Side-chain swaps in a minibinder against TrkA

The target was the Trk system potassium uptake protein TrkA from Bacillota.

Target sequence: MRKKEYGVFGLGKFGMAVAVALAESGNSVIAVDMDPDRVDLAADTVTCAMVADVTEPDVLDSLGISNLDCVIIGVSTNMQASIMATILTKEKGVGFVVAKAENEIHKHILEKVGADKIVFPEAEMGTRLARNLMGGEFVDLVELSKEFSMVEMPVPEAWIGRSLRELDVRGSYGLNIIGIKRGDDLKVNLDPENPMEKEMTLVIVGKNVDLAKIGVEV

Starting binder sequence: MSEAIEYLNAVLDALKNADLTKKELYKYFRFLLDQAIEFYENGLMDEEEAMEMLDKIYDFYQKKKQ

Co-folded model of the target and the binder:
Amino acid sequence: MRKKEYGVFGLGKFGMAVAVALAESGNSVIAVDMDPDRVDLAADTVTCAMVADVTEPDVLDSLGISNLDCVIIGVSTNMQASIMATILTKEKGVGFVVAKAENEIHKHILEKVGADKIVFPEAEMGTRLARNLMGGEFVDLVELSKEFSMVEMPVPEAWIGRSLRELDVRGSYGLNIIGIKRGDDLKVNLDPENPMEKEMTLVIVGKNVDLAKIGVEV
Amino acid sequence: MSEAIEYLNAVLDALKNADLTKKELYKYFRFLLDQAIEFYENGLMDEEEAMEMLDKIYDFYQKKKQ
């Protein structure tokens, strides 16, 4: 994996998780927060952790952030601070800025001032969780595009006892079973003759409209 | 027009014609952002009014920064 240089400004739960994940993947990370306890926690893992106010222009100048490949603005509950940090970071020449937003007004102004990507981690995860609950207890779903998704789901009751060849899933449903899981074991080289079993979890790729045919709403 | 919007417009109009140092510009910009956000959070502007005002404040900042 290519090593890149990141800044993470704001080390709440979201910012800390991002900083740690980037650092553990071998990237250089500068983590910044006003709270020294948060900085101390990050310092165990990231390249550089420091106490600073990223809404102050002189502070950002001294940090020398223009060489960073990407900055994540994790400050979100103080909307003015979030906006200022985003503006100043873009003004220093950082080419890609990701900002966490709390609501639609926050998203609106962050887009206006130049954030390149805006995330709503709590809303996005909450929506995904709700969708998974409504689609069945064990359905996990990842949108691959606006039209296609990947889903993990239990074997439909109607399929138990029947083989992949008997079911003709691609021909009859337009779906591709790309793997079968049993507990922690994933098999991707599927035997079309083996009957479907209750304990199996299917990994399926297909169009959203076709996934709906087997009860998966996207 | 609400009193909150009239107030913010009056402040922007006054600052439009002022000679501001870079430090003063940042100070007033942060003040205006805080005021607009506070007025919205206190219900003195609805969502559309707040978005419009924030745009206006940022456009002022960009124009003055040049």
């Amino acid at each position: 994996m290519r090593k890149k240089e990141y800044g993470v400004f704001g080390l709440g739960k979201f910012g800390m998780a991002v900083a740690v994940a980037l650092a553990e993947s071998g990237n250089s990370v500068i983590a910044v927060d006003m709270d020294p306890d948060r900085v101390d926690l990050a310092a165990d893992t990231v390249t550089c952790a420091m106490v600073a106010d990223v809404t102050e222009p002189d502070v950002l100048d001294s940090l020398g952030i223009s060489n960073l490949d990407c900055v994540i603005i994790g400050v979100s509950t103080n909307m003015q601070a979030s906006i200022m940090a985003t503006i100043l970071t873009k003004e220093k020449g950082v080419g890609f800025v990701v900002a966490k937003a709390e609501n639609e007004i926050h998203k609106h102004i962050l887009e206006k001032v130049g954030a390149d990507k805006i995330v709503f981690p709590e809303a996005e995860m909450g929506t995904r969780l709700a969708r998974n609950l409504m689609g069945g207890e064990f359905v996990d779903l990842v949108e691959l595009s606006k039209e296609f998704s990947m889903v993990e789901m239990p074997v439909p009751e109607a399929w138990i006892g029947r083989s992949l060849r008997e079911l003709d899933v691609r021909g009859s449903y337009g779906l591709n079973i790309i793997g079968i899981k049993r507990g922690d074991d994933l098999k991707v080289n599927l035997d079309p003759e083996n009957p479907m079993e209750k304990e199996m979890t299917l990994v399926i790729v297909g169009k959203n409209v076709d996934l709906a045919k087997i009860g998966v709403e996207v | 027009m609400s009193e909150a919007i009239e107030y913010l417009n009056a402040v922007l109009d006054a600052l439009k014609n002022a000679d501001l140092t870079k430090k003063e510009l940042y100070k007033y910009f942060r003040f205006l952002l805080d005021q607009a956000i506070e007025f919205y959070e206190n219900g003195l502007m609805d969502e559309e009014e707040a978005m419009e005002m924030l745009d206006k404040i940022y456009d002022f900042y960009q124009k003055k920064k040049q």

All structures and binding effects described here were predicted; none were measured.

(1) The first mutant combined F29H, D55Y and K65R, and was expected to hurt binding greatly relative to the starting design. Binder F29, on helix 2, had packed against target M84 and I87. On helix 3, D55 had hydrogen-bonded to target H108, and K65 had formed a salt bridge with target E91. The mutant could not be placed reliably on the target. A polar histidine facing hydrophobic residues and the loss of the aspartate were both plausible causes.

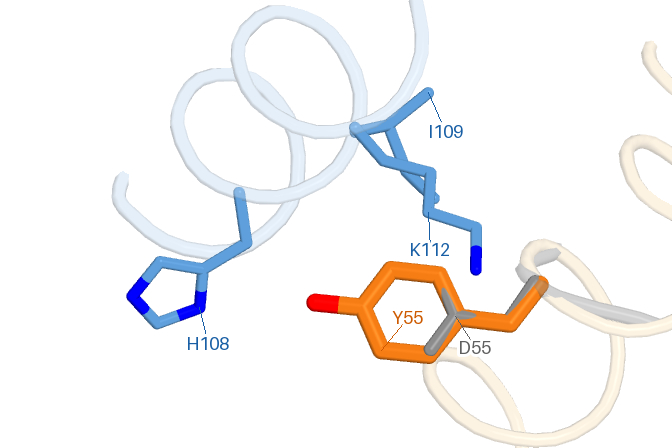
Binder swap D55Y, with the old side chain in gray, the new one in orange, and target H108, I109 and K112 in blue. Here and below, any dashes link polar atoms that lie close in one sampled model; the description keeps to bonds found in a majority of the models.

(2) K22E, R30K and Y40W, all on helix 2, were together expected to help binding. Like the arginine before it, K30 hydrogen-bonded to target T55 and paired with target E56; it lost a hydrogen bond to target Q80 but added packing against T55. W40 presented a larger ring to target I105, while position 22 made no lasting contact. Improved packing may have explained the gain, although no swap was tested alone. All three were carried forward.

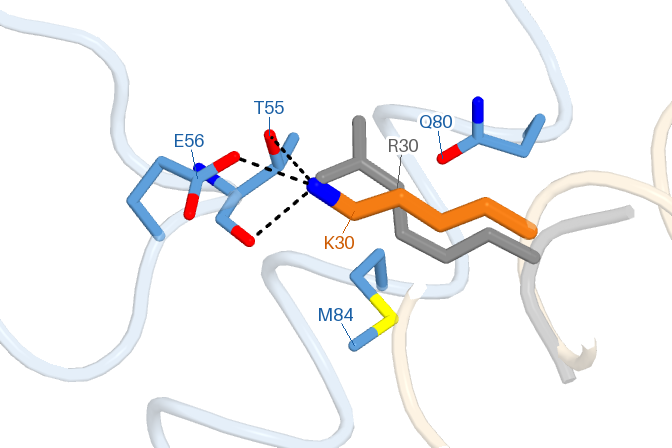
Binder swap R30K beside target T55, E56, Q80 and M84.

(3) The helix 3 swaps L54I, Y58F and Y61R were expected to hurt binding severely compared with the best design so far. I54 reached target I105 as well as I109, but neither F58 nor R61 retained the tyrosines' contacts with target I87. R61 formed a salt bridge with target E91 in place of packing and a hydrogen bond, and binder K30 lost its salt bridge to target E56. The new charge pair apparently could not make up for these losses.

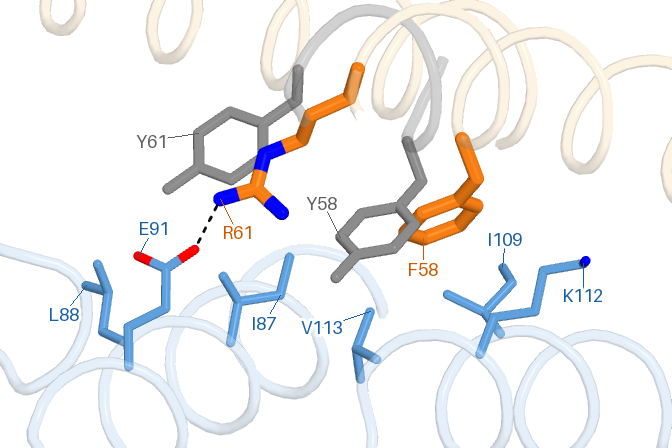
Binder swaps Y58F and Y61R with target I87, E91, I109, K112 and V113.

(4) A mutant carrying K30L, W40K and K65N was expected to hurt binding sharply, and gave no dependable model of the complex. Leucine could not supply the polar bonds that K30 had made to target T55 and E56, and lysine put a charge where W40 had covered target I105. Either seemed a likelier cause than the swap at K65, which had only grazed target E91 in the best design so far.

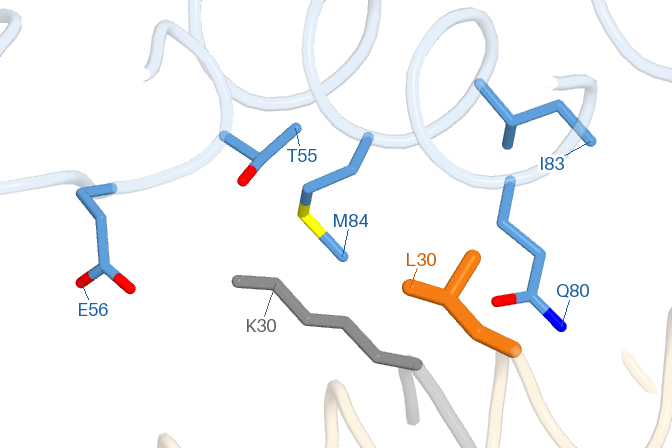
Binder swap K30L near target T55, E56, Q80 and M84.

(5) Together, D55E, Y61R and Q62K were expected to hurt binding greatly. E55 kept the hydrogen bond to target H108 but no longer packed against it, and position 62 lost a marginal contact with target E91. R61 again paired with E91 and left target I87, while binder K30 loosened its hold on target T55. The parallel with mutant 3 suggested that the Y61 ring mattered, though other swaps accompanied its removal both times.

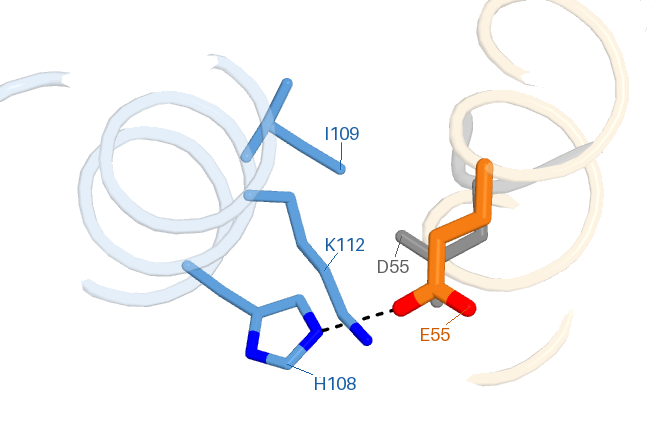
Binder swap D55E with target H108, I109 and K112.

(6) D46S, in a loop, and M53E and F60M, on helix 3, were expected to hurt binding. None of these positions had a persistent target contact before or after, so the contacts did not explain the result.

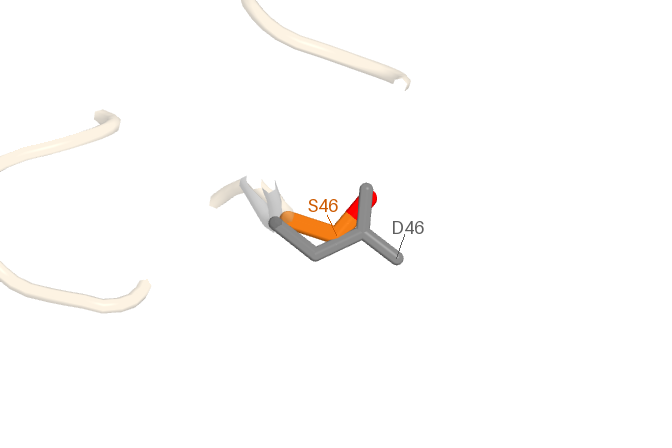
Binder swap D46S, with no target residue close enough to draw.

(7) The combination of L33H, D55E and D59P was expected to hurt binding severely. On helix 2, L33 had rested against target Q80 and I83; on helix 3, D55 and D59 had bonded to target H108 and K112, respectively. No reliable bound arrangement emerged. Proline removed the charge needed for the K112 salt bridge and, lacking a backbone amide hydrogen, may have disrupted the helix. Histidine may also have suited I83 poorly.

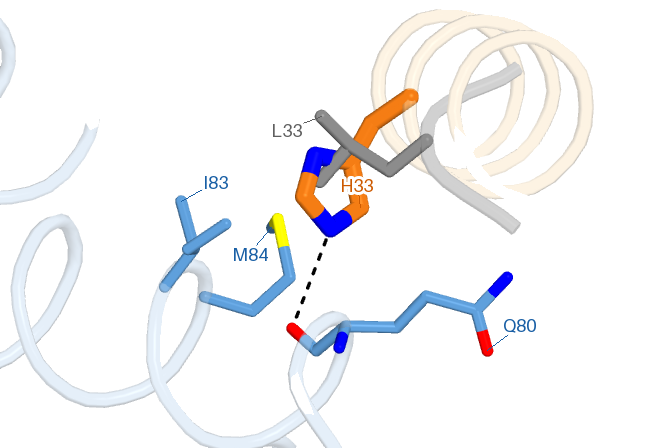
Binder swap L33H beside target Q80, I83 and M84.

(8) F29W, D59E and Q62P were expected to hurt binding by a wide margin, and the binder's placement became uncertain. F29 had lain against target M84 and I87, where tryptophan may have been too bulky. E59 preserved the charge that had paired with target K112. Q62 had scarcely reached the target, so any harm from proline probably came through distortion of helix 3.

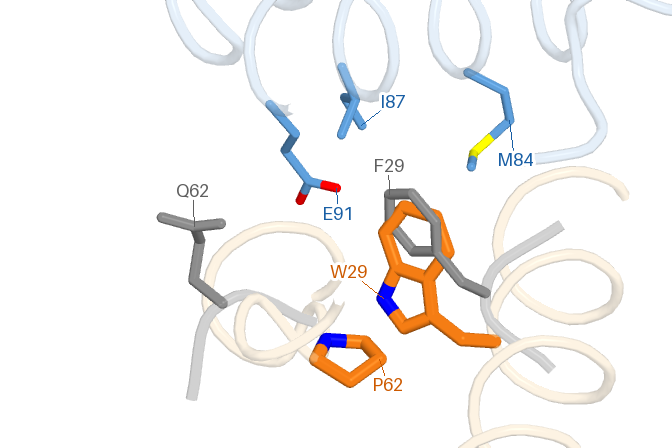
Binder swaps F29W and Q62P with target M84, I87 and E91.

(9) Introducing L33F, Y58T and D59P was expected to hurt binding greatly, and left no trustworthy model of the new contacts. Y58 had spanned target I87, K112 and V113, a surface that threonine was probably too small to cover. Phenylalanine added bulk where L33 had met target Q80 and I83, and proline again threatened helix 3. These effects could not be separated.

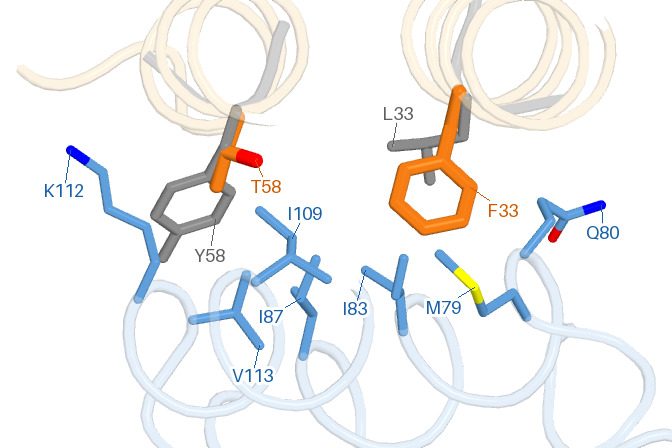
Binder swaps L33F and Y58T, overlaid on the earlier design's pose, with target Q80, I83, I87, K112 and V113.

(10) The swaps I37V, E47R and K65D were expected to hurt binding heavily. I37, on helix 2, had contacted target M79 and Q80, and E47, on helix 3, had touched target I105. The mutant's position on the target was unresolved. Valine may have been too short to reach the partners of I37, and the two charge reversals, one placing an acid near target E91, may have added to the cost.

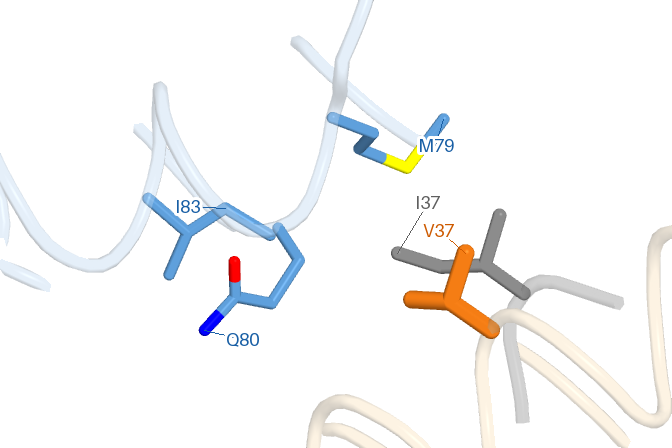
Binder swap I37V near target M79, Q80 and I83.

(11) A mutant carrying Y26I, F29L and M51K was expected to help binding. On helix 2, I26 kept target P57 and M84 but gave up L88, and L29 kept target M84 but gave up I87. On helix 3, K51 stayed against target I105 and H108 but no longer packed on E104. Binder L33 gained a contact with target M84, so the smaller aliphatic side chains may have let helix 2 settle better around that methionine. Individual contributions were unknown, and all three swaps were carried forward.

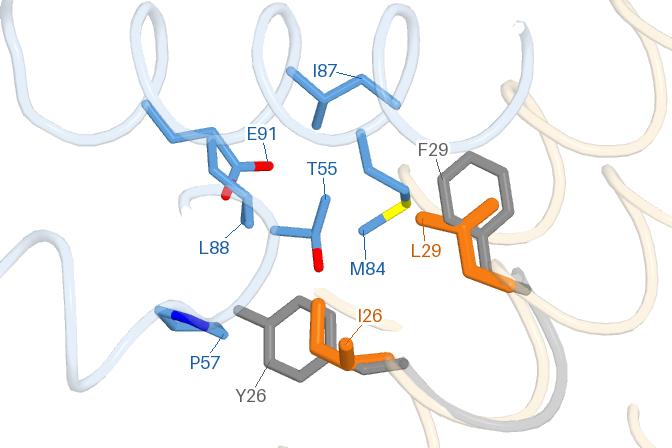
Binder swaps Y26I and F29L with target P57, M84, I87 and L88.

(12) L29N, L33D and D55M were expected to hurt binding severely relative to the new best design so far. Both leucines had packed against target M84, with L33 also meeting target Q80 and I83. No credible complex was obtained. Burying an amide and a carboxylate on this largely hydrophobic patch was probably costly, and methionine could not reproduce the hydrogen bond from D55 to target H108.

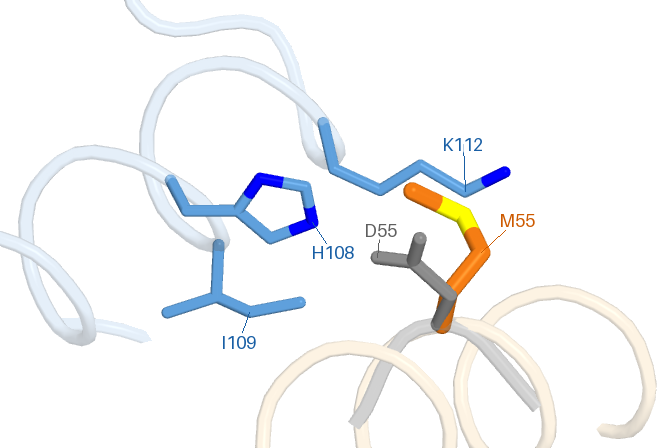
Binder swap D55M, overlaid on the earlier design's pose, with target H108, I109 and K112.

(13) Taken together, I26Y, I37Y and K51N were expected to hurt binding. The restored Y26 touched target L88 instead of M84. Y37 gained packing on target I105 and a hydrogen bond to target N103, but left Q80. N51 lost target I105, and binder D55 stopped packing against target H108. The new contacts seemed to be worth less than those they displaced.

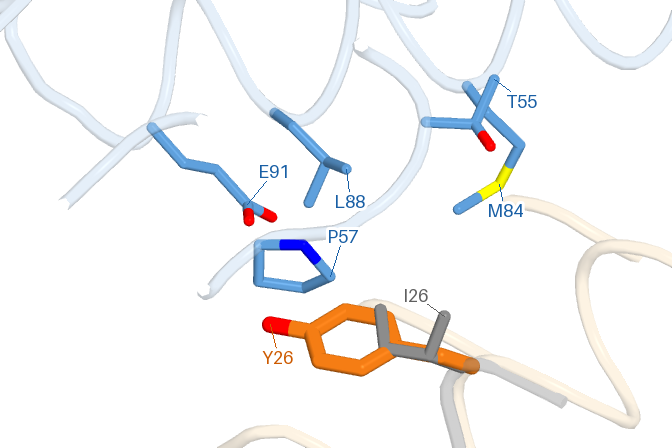
Binder swap I26Y beside target P57, M84 and L88.

(14) The combination of I26V, D55Q and K65R was expected to hurt binding greatly. The shorter V26 reached target P57 but not M84, and Q55 kept target K112 but lost both packing and hydrogen bonding with H108. Binder L33 also lost target Q80. Because R65 preserved the packing and salt bridge that K65 now made with target E91, the other two swaps were the likelier causes.

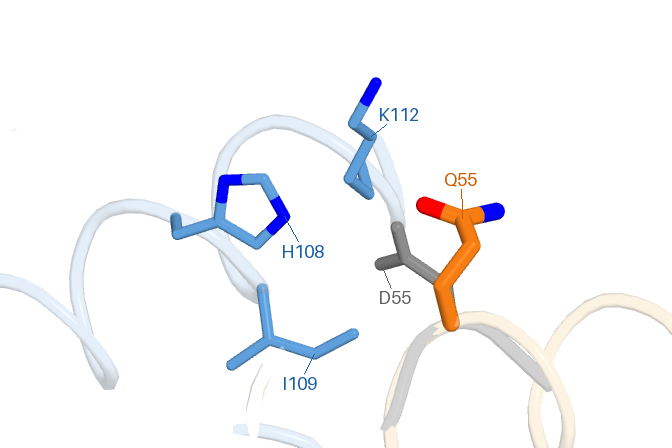
Binder swap D55Q near target H108, I109 and K112.

(15) D13E, on helix 1, and the loop swaps M45L and D46S were expected to leave binding about the same. None of these positions contacted the target consistently in either design, and the swaps were not kept. The tolerance of D46S here suggested that M53E, F60M or both lay behind the decline in mutant 6.

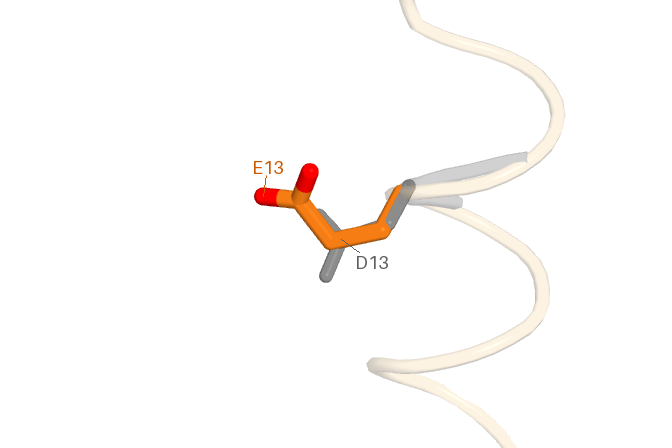
Binder swap D13E, with no target residue near enough to show.

The best design overall was mutant 11, which carried K22E, Y26I, F29L, R30K, Y40W and M51K and was predicted to bind far better than the starting design.

Final binder sequence: MSEAIEYLNAVLDALKNADLTEKELIKYLKFLLDQAIEFWENGLMDEEEAKEMLDKIYDFYQKKKQ

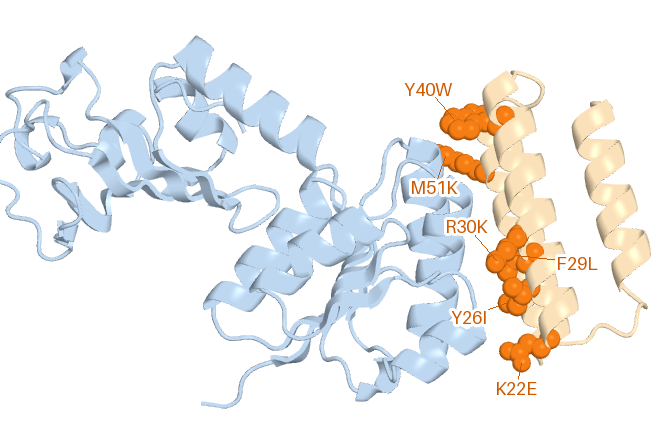
The final complex, with the target in pale blue, the binder in pale orange and side chains that differ from the start as orange spheres.

The predictions favored a binder that covered the target's hydrophobic helical surface with helices 2 and 3 and bonded to the polar residues around it. On helix 2, they favored aliphatic I26, L29, L33 and I37 against target P57, M79, I83 and M84, and a large ring at position 40 against target M79 and I105. Binder K30 supplied polar bonds to target T55 and E56, and D34, which was never varied, hydrogen-bonded to target Q80. On helix 3, the favored design packed K51 against target I105 and H108, L54 against target I109, and the Y58 and Y61 rings against target I87. Aspartates at binder positions 55 and 59 engaged target H108 and K112, while Y61 and K65 bonded to target E91.

Because swaps were always made in groups, each preference remained an inference. The predictions disfavored mutants with polar residues at binder positions 29 or 33, proline in helix 3, or replacements for D55, Y58 or Y61. They also gave no assurance that a new salt bridge or hydrogen bond would repay the packing lost in making it.